# Variants of a nanobody against a HigA family antidote protein

The starting design is a nanobody (VHH) modelled against a bacterial addiction module antidote protein of the HigA family. All structures and rankings here are computed, and none comes from a laboratory measurement.

Target sequence: MKSLRDPQRPPTHPGAILREDVLPALRITQTEFARLLGVSRLTVSELVNEKRAMSPSMAVRLEILLNTSAETWLKMQQSRDLWEARRESTGIAVKPLPARYLAALDMQE

Starting design: QLQLVESGGGLVQAGGSMRLSCAASRNIELLVVGWHRQAPGKQRELVAKIFLRVIDYADSVKGRFTISRDNTKNTVYLQMNSLKVEDTAVYYCAARPASSSYDYWGQGTQVTVSS

Structure prediction before any mutation:
Amino acid sequence: MKSLRDPQRPPTHPGAILREDVLPALRITQTEFARLLGVSRLTVSELVNEKRAMSPSMAVRLEILLNTSAETWLKMQQSRDLWEARRESTGIAVKPLPARYLAALDMQE
Amino acid sequence: QLQLVESGGGLVQAGGSMRLSCAASRNIELLVVGWHRQAPGKQRELVAKIFLRVIDYADSVKGRFTISRDNTKNTVYLQMNSLKVEDTAVYYCAARPASSSYDYWGQGTQVTVSS
């Protein structure tokens, strides 16, 4: 079980759900899955190996095929992408907006 | 943590119909959701389960019971038609990842079928 308070653990990539849960439960190969989705085998392979992000187009294809909302797939990908972006930004020299800008904003009201 | 709450149980005459609901506290689209039942003195048994578009029924309820899922309400239903006295039991909703055991259970709802 992934802890919600463990920022060192990446959120689950949606491709992992396809690899670990969906494909085995359906007893279907990546080749057959790609055919049903109307995409290349390479696209499926990269997705299930977490080398390709879940795209809106793929999320819609999965919604139709599996009766799972596209939003569910995309929220997983968004969480993963944000986690990665935040890790990459730890050395970035962006600072909170200085207080003088906040005072100027208040005076205009 | 996932919470499951069953509702819709009660007393019904044989031959009648009843619909059970299982409301989940969060999205369950990628989980196996199953209805189980336990009659007094008997082992709990699977009645129906749904995962994605795949649905399975116990032989004893095929053609009489229908499981369905409303993803917008995070709710799974069990429509029970042509009820028999032997359908009398506590009905439980349970959920699990496809590769796992059922880890989340509701409290159960009593269904009593009178002759």
């Amino acid at each position: 079980m992934k802890s919600l308070r463990d920022p060192q653990r990446p959120p689950t990539h949606p491709g992992a759900i396809l690899r670990e849960d969906v494909l085995p439960a359906l007893r279907i190969t990546q080749t057959e899955f790609a055919r049903l989705l109307g995409v290349s085998r390479l696209t499926v392979s990269e997705l299930v190996n977490e080398k390709r992000a879940m795209s809106p187009s793929m999320a819609v294809r999965l919604e139709i095929l599996l009766n799972t909302s596209a939003e569910t797939w995309l929220k997983m990908q968004q969480s993963r992408d944000l986690w990665e972006a935040r890790r990459e930004s730890t050395g970035i020299a962006v600072k909170p907006l200085p207080a003088r800008y906040l005072a100027a904003l208040d005076m205009q009201e | 943590q996932l919470q499951l709450v069953e509702s819709g149980g009660g007393l019904v005459q044989a031959g009648g119909s009843m619909r059970l609901s299982c409301a989940a506290s969060r999205n369950i689209e990628l989980l196996v959701v199953g209805w189980h039942r336990q009659a007094p003195g008997k082992q709990r048994e699977l009645v129906a389960k749904i995962f994605l578009r795949v649905i399975d029924y116990a032989d004893s309820v095929k053609g009489r019971f229908t499981i369905s899922r409303d993803n917008t309400k995070n709710t799974v239903y069990l429509q029970m038609n042509s009820l028999k006295v032997e359908d009398t039991a506590v009905y439980y909703c349970a959920a699990r990842p496809a590769s796992s055991s059922y880890d989340y259970w509701g409290q159960g709802t009593q269904v009593t079928v009178s002759s």

Residues are numbered sequentially along each chain, without an antibody numbering scheme.

The nanobody sits across helical parts of the target and the loop from Asn67 to Ser69. In CDR1, Asn27 hydrogen bonds to target Thr72, Glu29 bonds to target Ser69 and Thr72, and Leu30 rests against target Thr68, Thr72 and Trp73. In CDR2, Phe51 meets target Ala25, Leu52 lies against target Val22 and Leu66, and Arg53 bonds to the target backbone at Ile64 and Leu65. Framework residues Arg69 and Asn71 bond to the backbone of target Asn67, while Ala98 and Ser99 of CDR3 meet target Asp21.

Each variant adds one mutation to the template, which is the best design so far.

## F51V

Replacing Phe51 in CDR2 with valine ranks lower than the starting design. The phenyl ring lies against target Ala25, and valine, although hydrophobic, may be too short to reach it. The variant has no reliable pose, so its contacts are unknown.

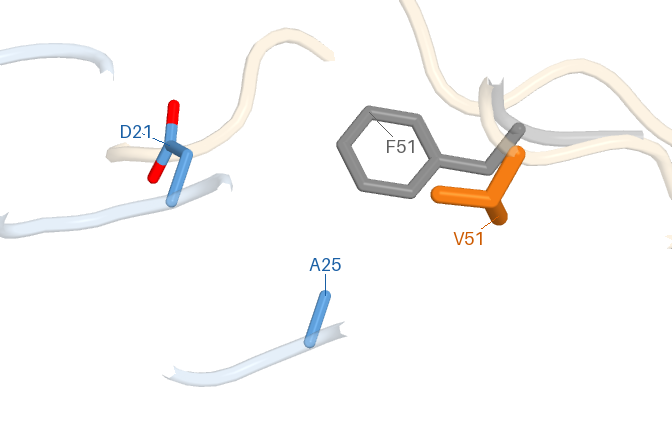
F51V laid onto the template's pose, with the old side chain in gray, the new one in orange, and target Asp21 and Ala25 in blue. Only one of the repeated predictions is pictured each time, with dashes for its possible hydrogen bonds; a bond that most other predictions lack is treated as absent in the text.

## A98R

Arginine in place of Ala98 in CDR3 also ranks lower. Alanine's methyl group sits against target Asp21. A positive charge might seem a good partner for that acid, but the complex is not predicted with confidence, which suggests that so long a side chain fits poorly here.

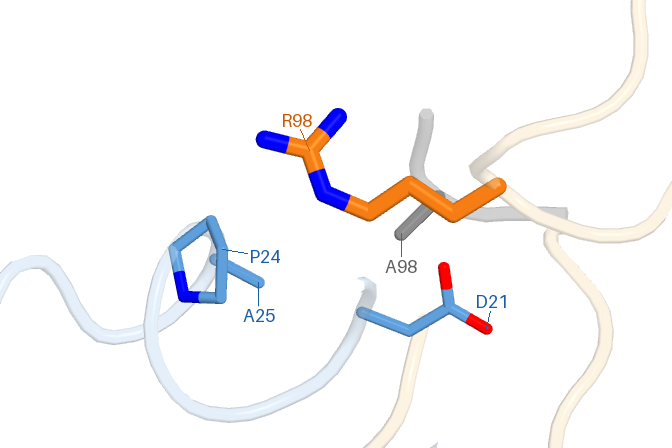
A98R beside target Asp21, Pro24 and Ala25.

## L52V

Shortening Leu52 in CDR2 to valine ranks higher, and this variant becomes the template. Leucine touches target Val22 and Leu66, whereas valine keeps Leu66 and meets target Thr68. Binder Leu30 also gains contact with target Ile17. The more compact side chain may let the neighboring loops settle better against this largely nonpolar surface.

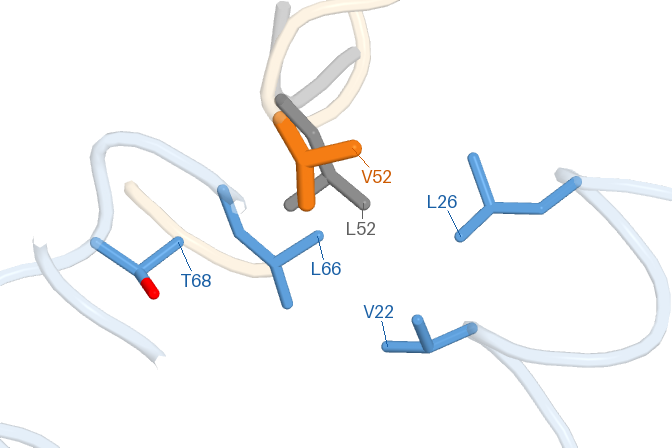
L52V among target Val22, Leu26, Leu66 and Thr68.

## A98G

With glycine at binder position 98, the design ranks far lower than the new template. The mutation removes the methyl group that meets target Asp21, and no dependable pose emerges. Both lost packing and a more flexible CDR3 could contribute.

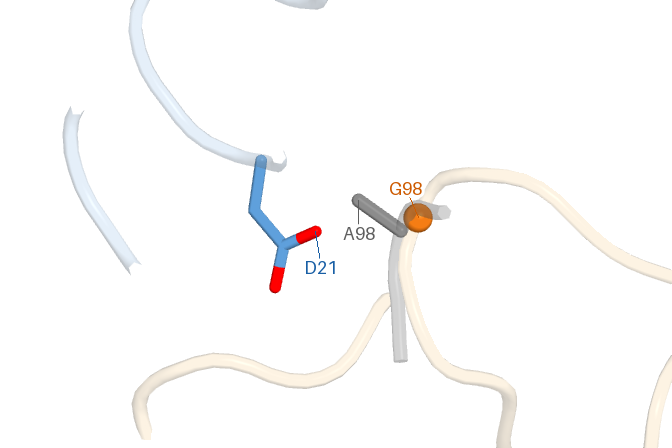
A98G overlaid on the template's pose, next to target Asp21.

## F51N

The CDR2 mutation F51N ranks far lower. In the current template, the ring lies across target Asp21, Val22 and Ala25. Asparagine is smaller and polar, so it probably covers this helical surface poorly, though the variant's placement is too uncertain to show that.

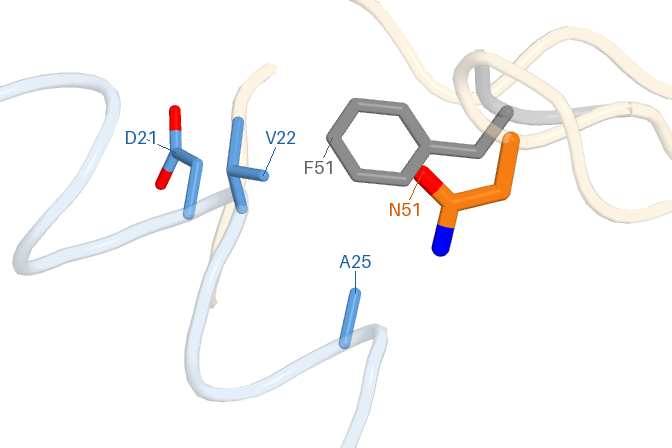
F51N laid onto the template's pose, with target Asp21, Val22 and Ala25.

## R53M

Exchanging Arg53 of CDR2 for methionine gives a much lower rank. Arginine hydrogen bonds to the backbone of target Ile64 and Leu65 and lies along target Leu65, Leu66 and Asn67. Methionine offers a long, flexible side chain but cannot donate those bonds, a likely reason why the variant lacks a convincing pose.

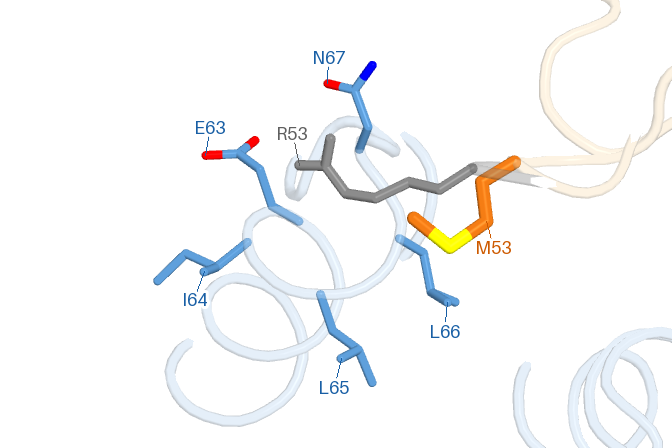
R53M near target Glu63, Ile64, Leu65, Leu66 and Asn67.

## L30N

Asparagine at Leu30 in CDR1 ranks far lower. The leucine nestles among target Ile17, Thr68, Thr72 and Trp73. The new contacts cannot be assigned, but an amide of similar size would presumably give up water here without finding good bonding partners.

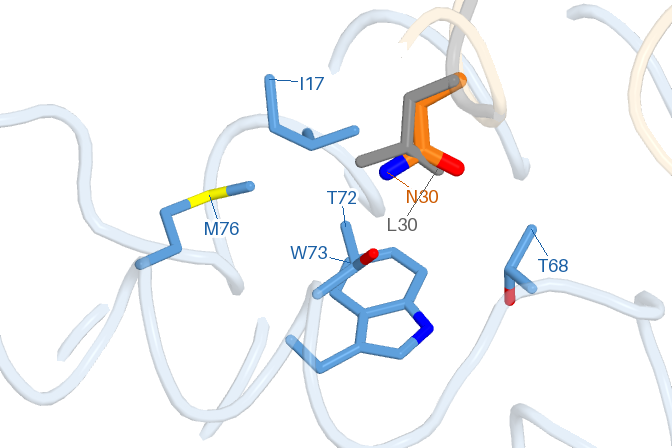
L30N superimposed on the template's pose, with target Ile17, Thr68, Thr72, Trp73 and Met76.

## L30V

The binder's L30V variant likewise ranks far lower. Valine keeps the hydrophobic character but is shorter and branches closer to the backbone. It yields no trustworthy pose, suggesting that this position also needs leucine's reach toward target Ile17 and Trp73.

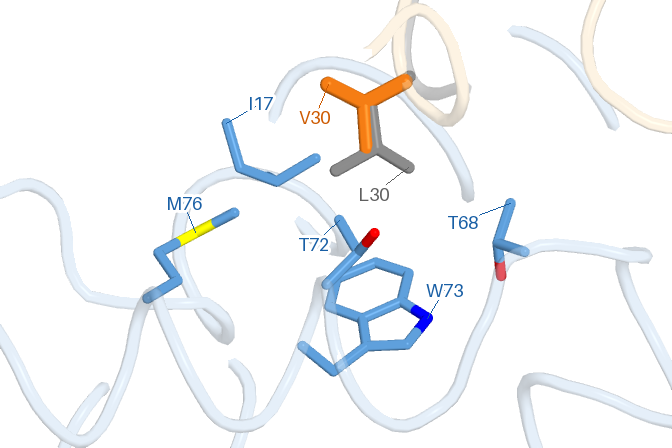
L30V placed on the template's pose, among target Ile17, Thr68, Thr72, Trp73 and Met76.

## A98V

Changing Ala98 in CDR3 to valine sends the rank far lower. Two extra methyl groups must fit where alanine already touches target Asp21, and the modelled arrangement becomes unreliable. Together with the glycine and arginine results, this points to a position suited to a small side chain.

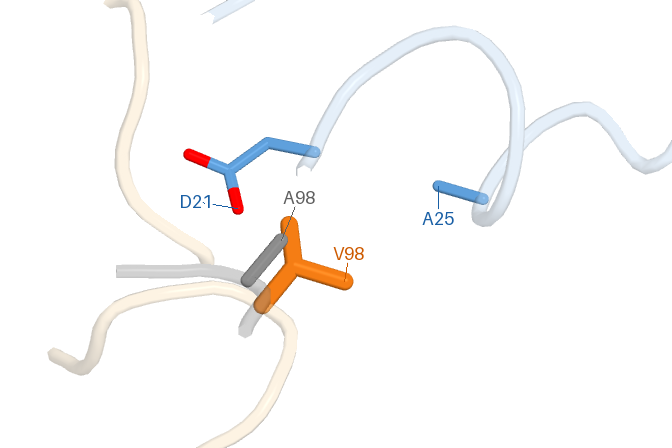
A98V beside target Asp21 and Ala25.

## L30W

Tryptophan in place of binder Leu30 ranks far lower. Its double ring is probably too bulky for the space that leucine fills between target Ile17, Thr68, Thr72 and Trp73, although there is no firm pose to confirm crowding. Polar, shorter and larger replacements all fall well short of leucine.

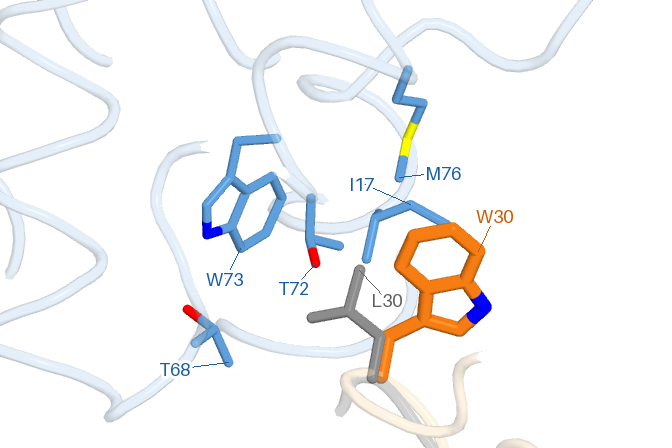
L30W laid onto the template's pose, with target Ile17, Thr68, Thr72, Trp73 and Met76.

## V52F

Enlarging Val52 in CDR2 to phenylalanine ranks far lower. Valine fits against target Leu66 and Thr68, while the ring leaves the binder's placement unresolved. The order of valine, then leucine, then phenylalanine suggests limited room.

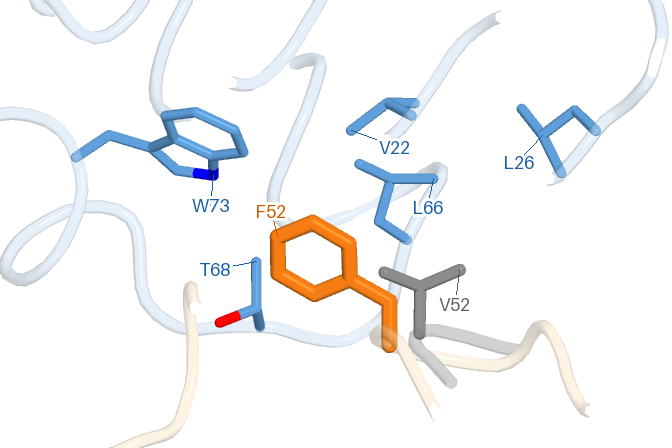
V52F among target Val22, Leu26, Leu66, Thr68 and Trp73.

## F51Y

Tyrosine at binder position 51 ranks higher and joins L52V in the template. The ring still rests on target Ala25, and the added hydroxyl allows a hydrogen bond to the backbone of target Val22. Nearby, binder Arg53 gains a bond between its own backbone and that of target Leu66. Tyrosine appears to keep the benefit of a ring while adding a polar anchor.

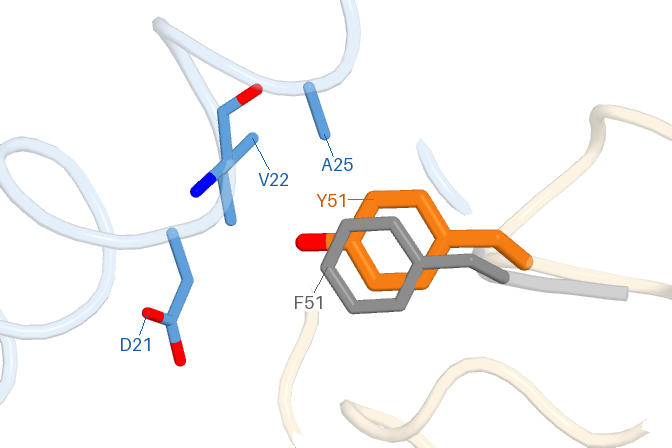
F51Y next to target Asp21, Val22 and Ala25.

## P97R

Replacing Pro97 in CDR3 with arginine ranks far higher, and the mutation is carried forward. Proline only grazes target Asp21, whereas arginine forms salt bridges with both Glu20 and Asp21 on the target helix. Binder Leu30 also shifts, gaining contact with target Thr72 and losing Ile17. Pairing a long, positive side chain with adjacent acids is the most likely source of the gain.

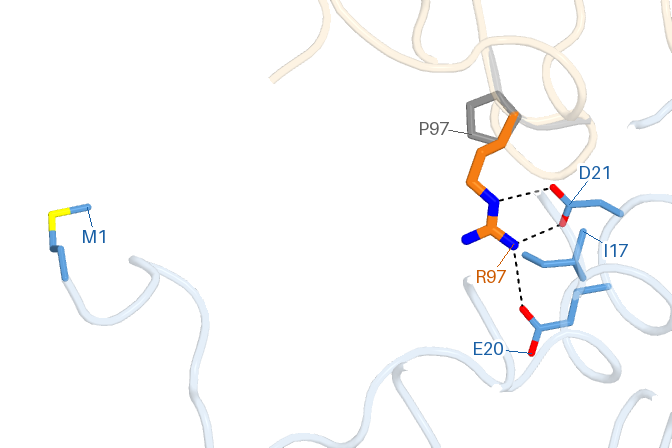
P97R with target Met1, Ile17, Glu20 and Asp21.

## R97L

Leucine at binder position 97 ranks far lower than the arginine template. The salt bridges disappear, leaving only a glancing contact with target Asp21. Elsewhere, binder Arg53 picks up packing against target Leu65, and binder Leu30 loses target Thr72. The result suggests that arginine's advantage comes from its charge and reach, beyond simply removing proline.

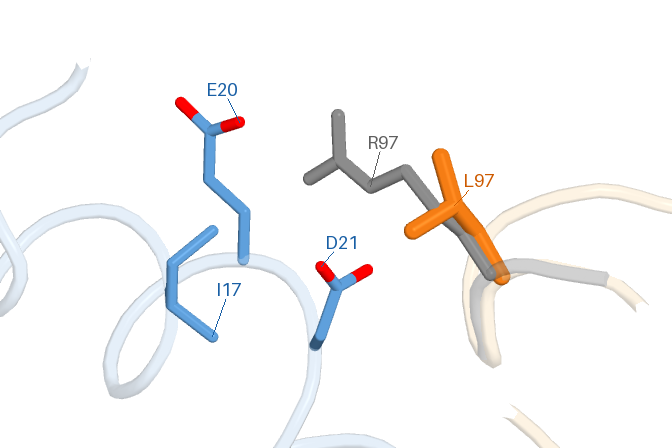
R97L near target Ile17, Glu20 and Asp21.

## Y51L

Swapping Tyr51 of CDR2 for leucine ranks lower. Tyrosine bonds to the backbone of target Val22 and covers Val22 and Ala25, but leucine merely brushes target Asp21 and Ala25. Binder Leu30 regains target Ile17, and binder Ser99 adds contact with target Glu20 and a backbone hydrogen bond to Asp21. These gains apparently do not make up for the ring and its hydroxyl.

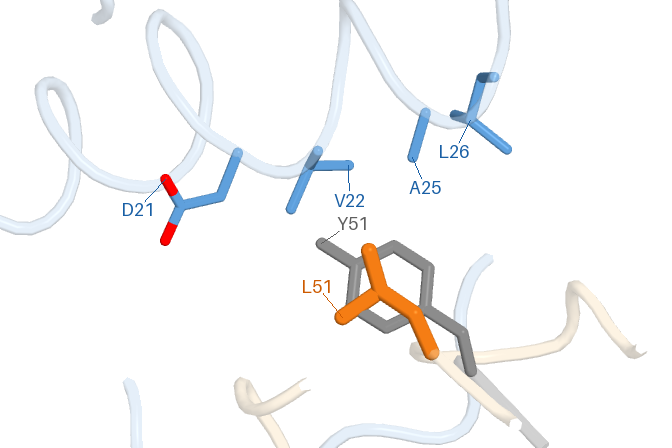
Y51L beside target Asp21, Val22, Ala25 and Leu26.

## A98S

Serine in place of binder Ala98 ranks about level with the template, which keeps alanine. Packing against target Asp21 gives way to a hydrogen bond with that residue's backbone. Binder Leu30 trades target Thr72 for Ile17, and binder Tyr51 loses its packing against target Val22. Serine seems small enough to fit, but its new bond brings no net gain.

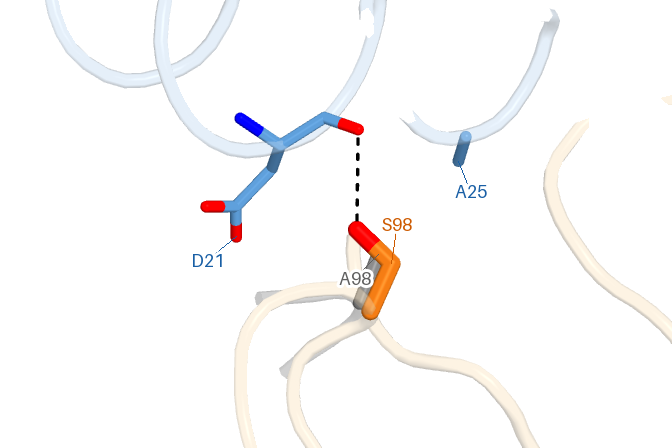
A98S next to target Asp21 and Ala25.

## R96H

The CDR3 mutation R96H leaves the rank essentially unchanged and is not kept. Neither arginine nor histidine makes a consistent contact with the target, which probably explains why the exchange matters so little.

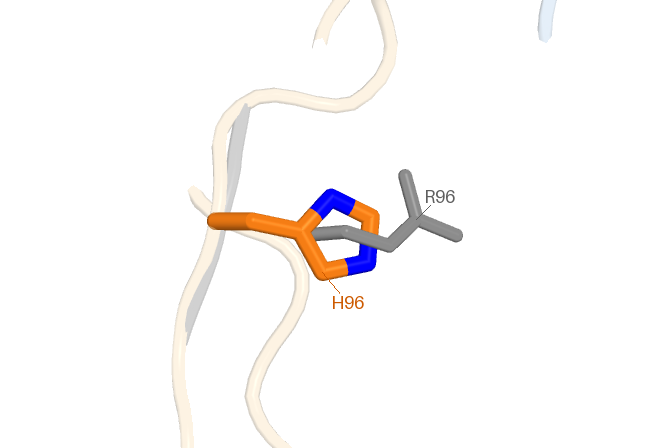
R96H, with no target residue close enough to be drawn.

## Final design: F51Y, L52V and P97R

The best design combines F51Y, L52V and P97R. It ranks far higher than the start, and its interface is predicted with confidence.

Final sequence: QLQLVESGGGLVQAGGSMRLSCAASRNIELLVVGWHRQAPGKQRELVAKIYVRVIDYADSVKGRFTISRDNTKNTVYLQMNSLKVEDTAVYYCAARRASSSYDYWGQGTQVTVSS

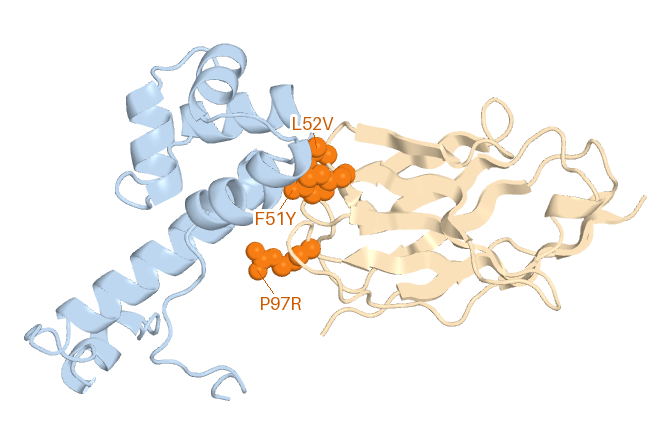
The final complex, with the target in pale blue, the binder in pale orange and the side chains that differ from the start as orange spheres.

For this target, the predictions favor arginine at binder position 97, where it pairs with target Glu20 and Asp21. They also favor closely fitted packing: leucine at position 30 against target Thr68, Thr72 and Trp73, compact valine at 52 against target Leu66, and an aromatic ring at 51, preferably tyrosine bonding to the backbone of target Val22. Position 53 does better with arginine, which bonds to the target backbone, and position 98 suits alanine or serine. Binder Asn27, Glu29, Arg69, Asn71 and Ser99 supply further modelled hydrogen bonds, though no variant tests them.

On the binder, the predictions argue against resizing Leu30 or making it polar, removing the ring at 51, adding bulk at 52, and using nonpolar residues at 53 or 97. At position 98, they disfavor both glycine and larger side chains such as valine or arginine.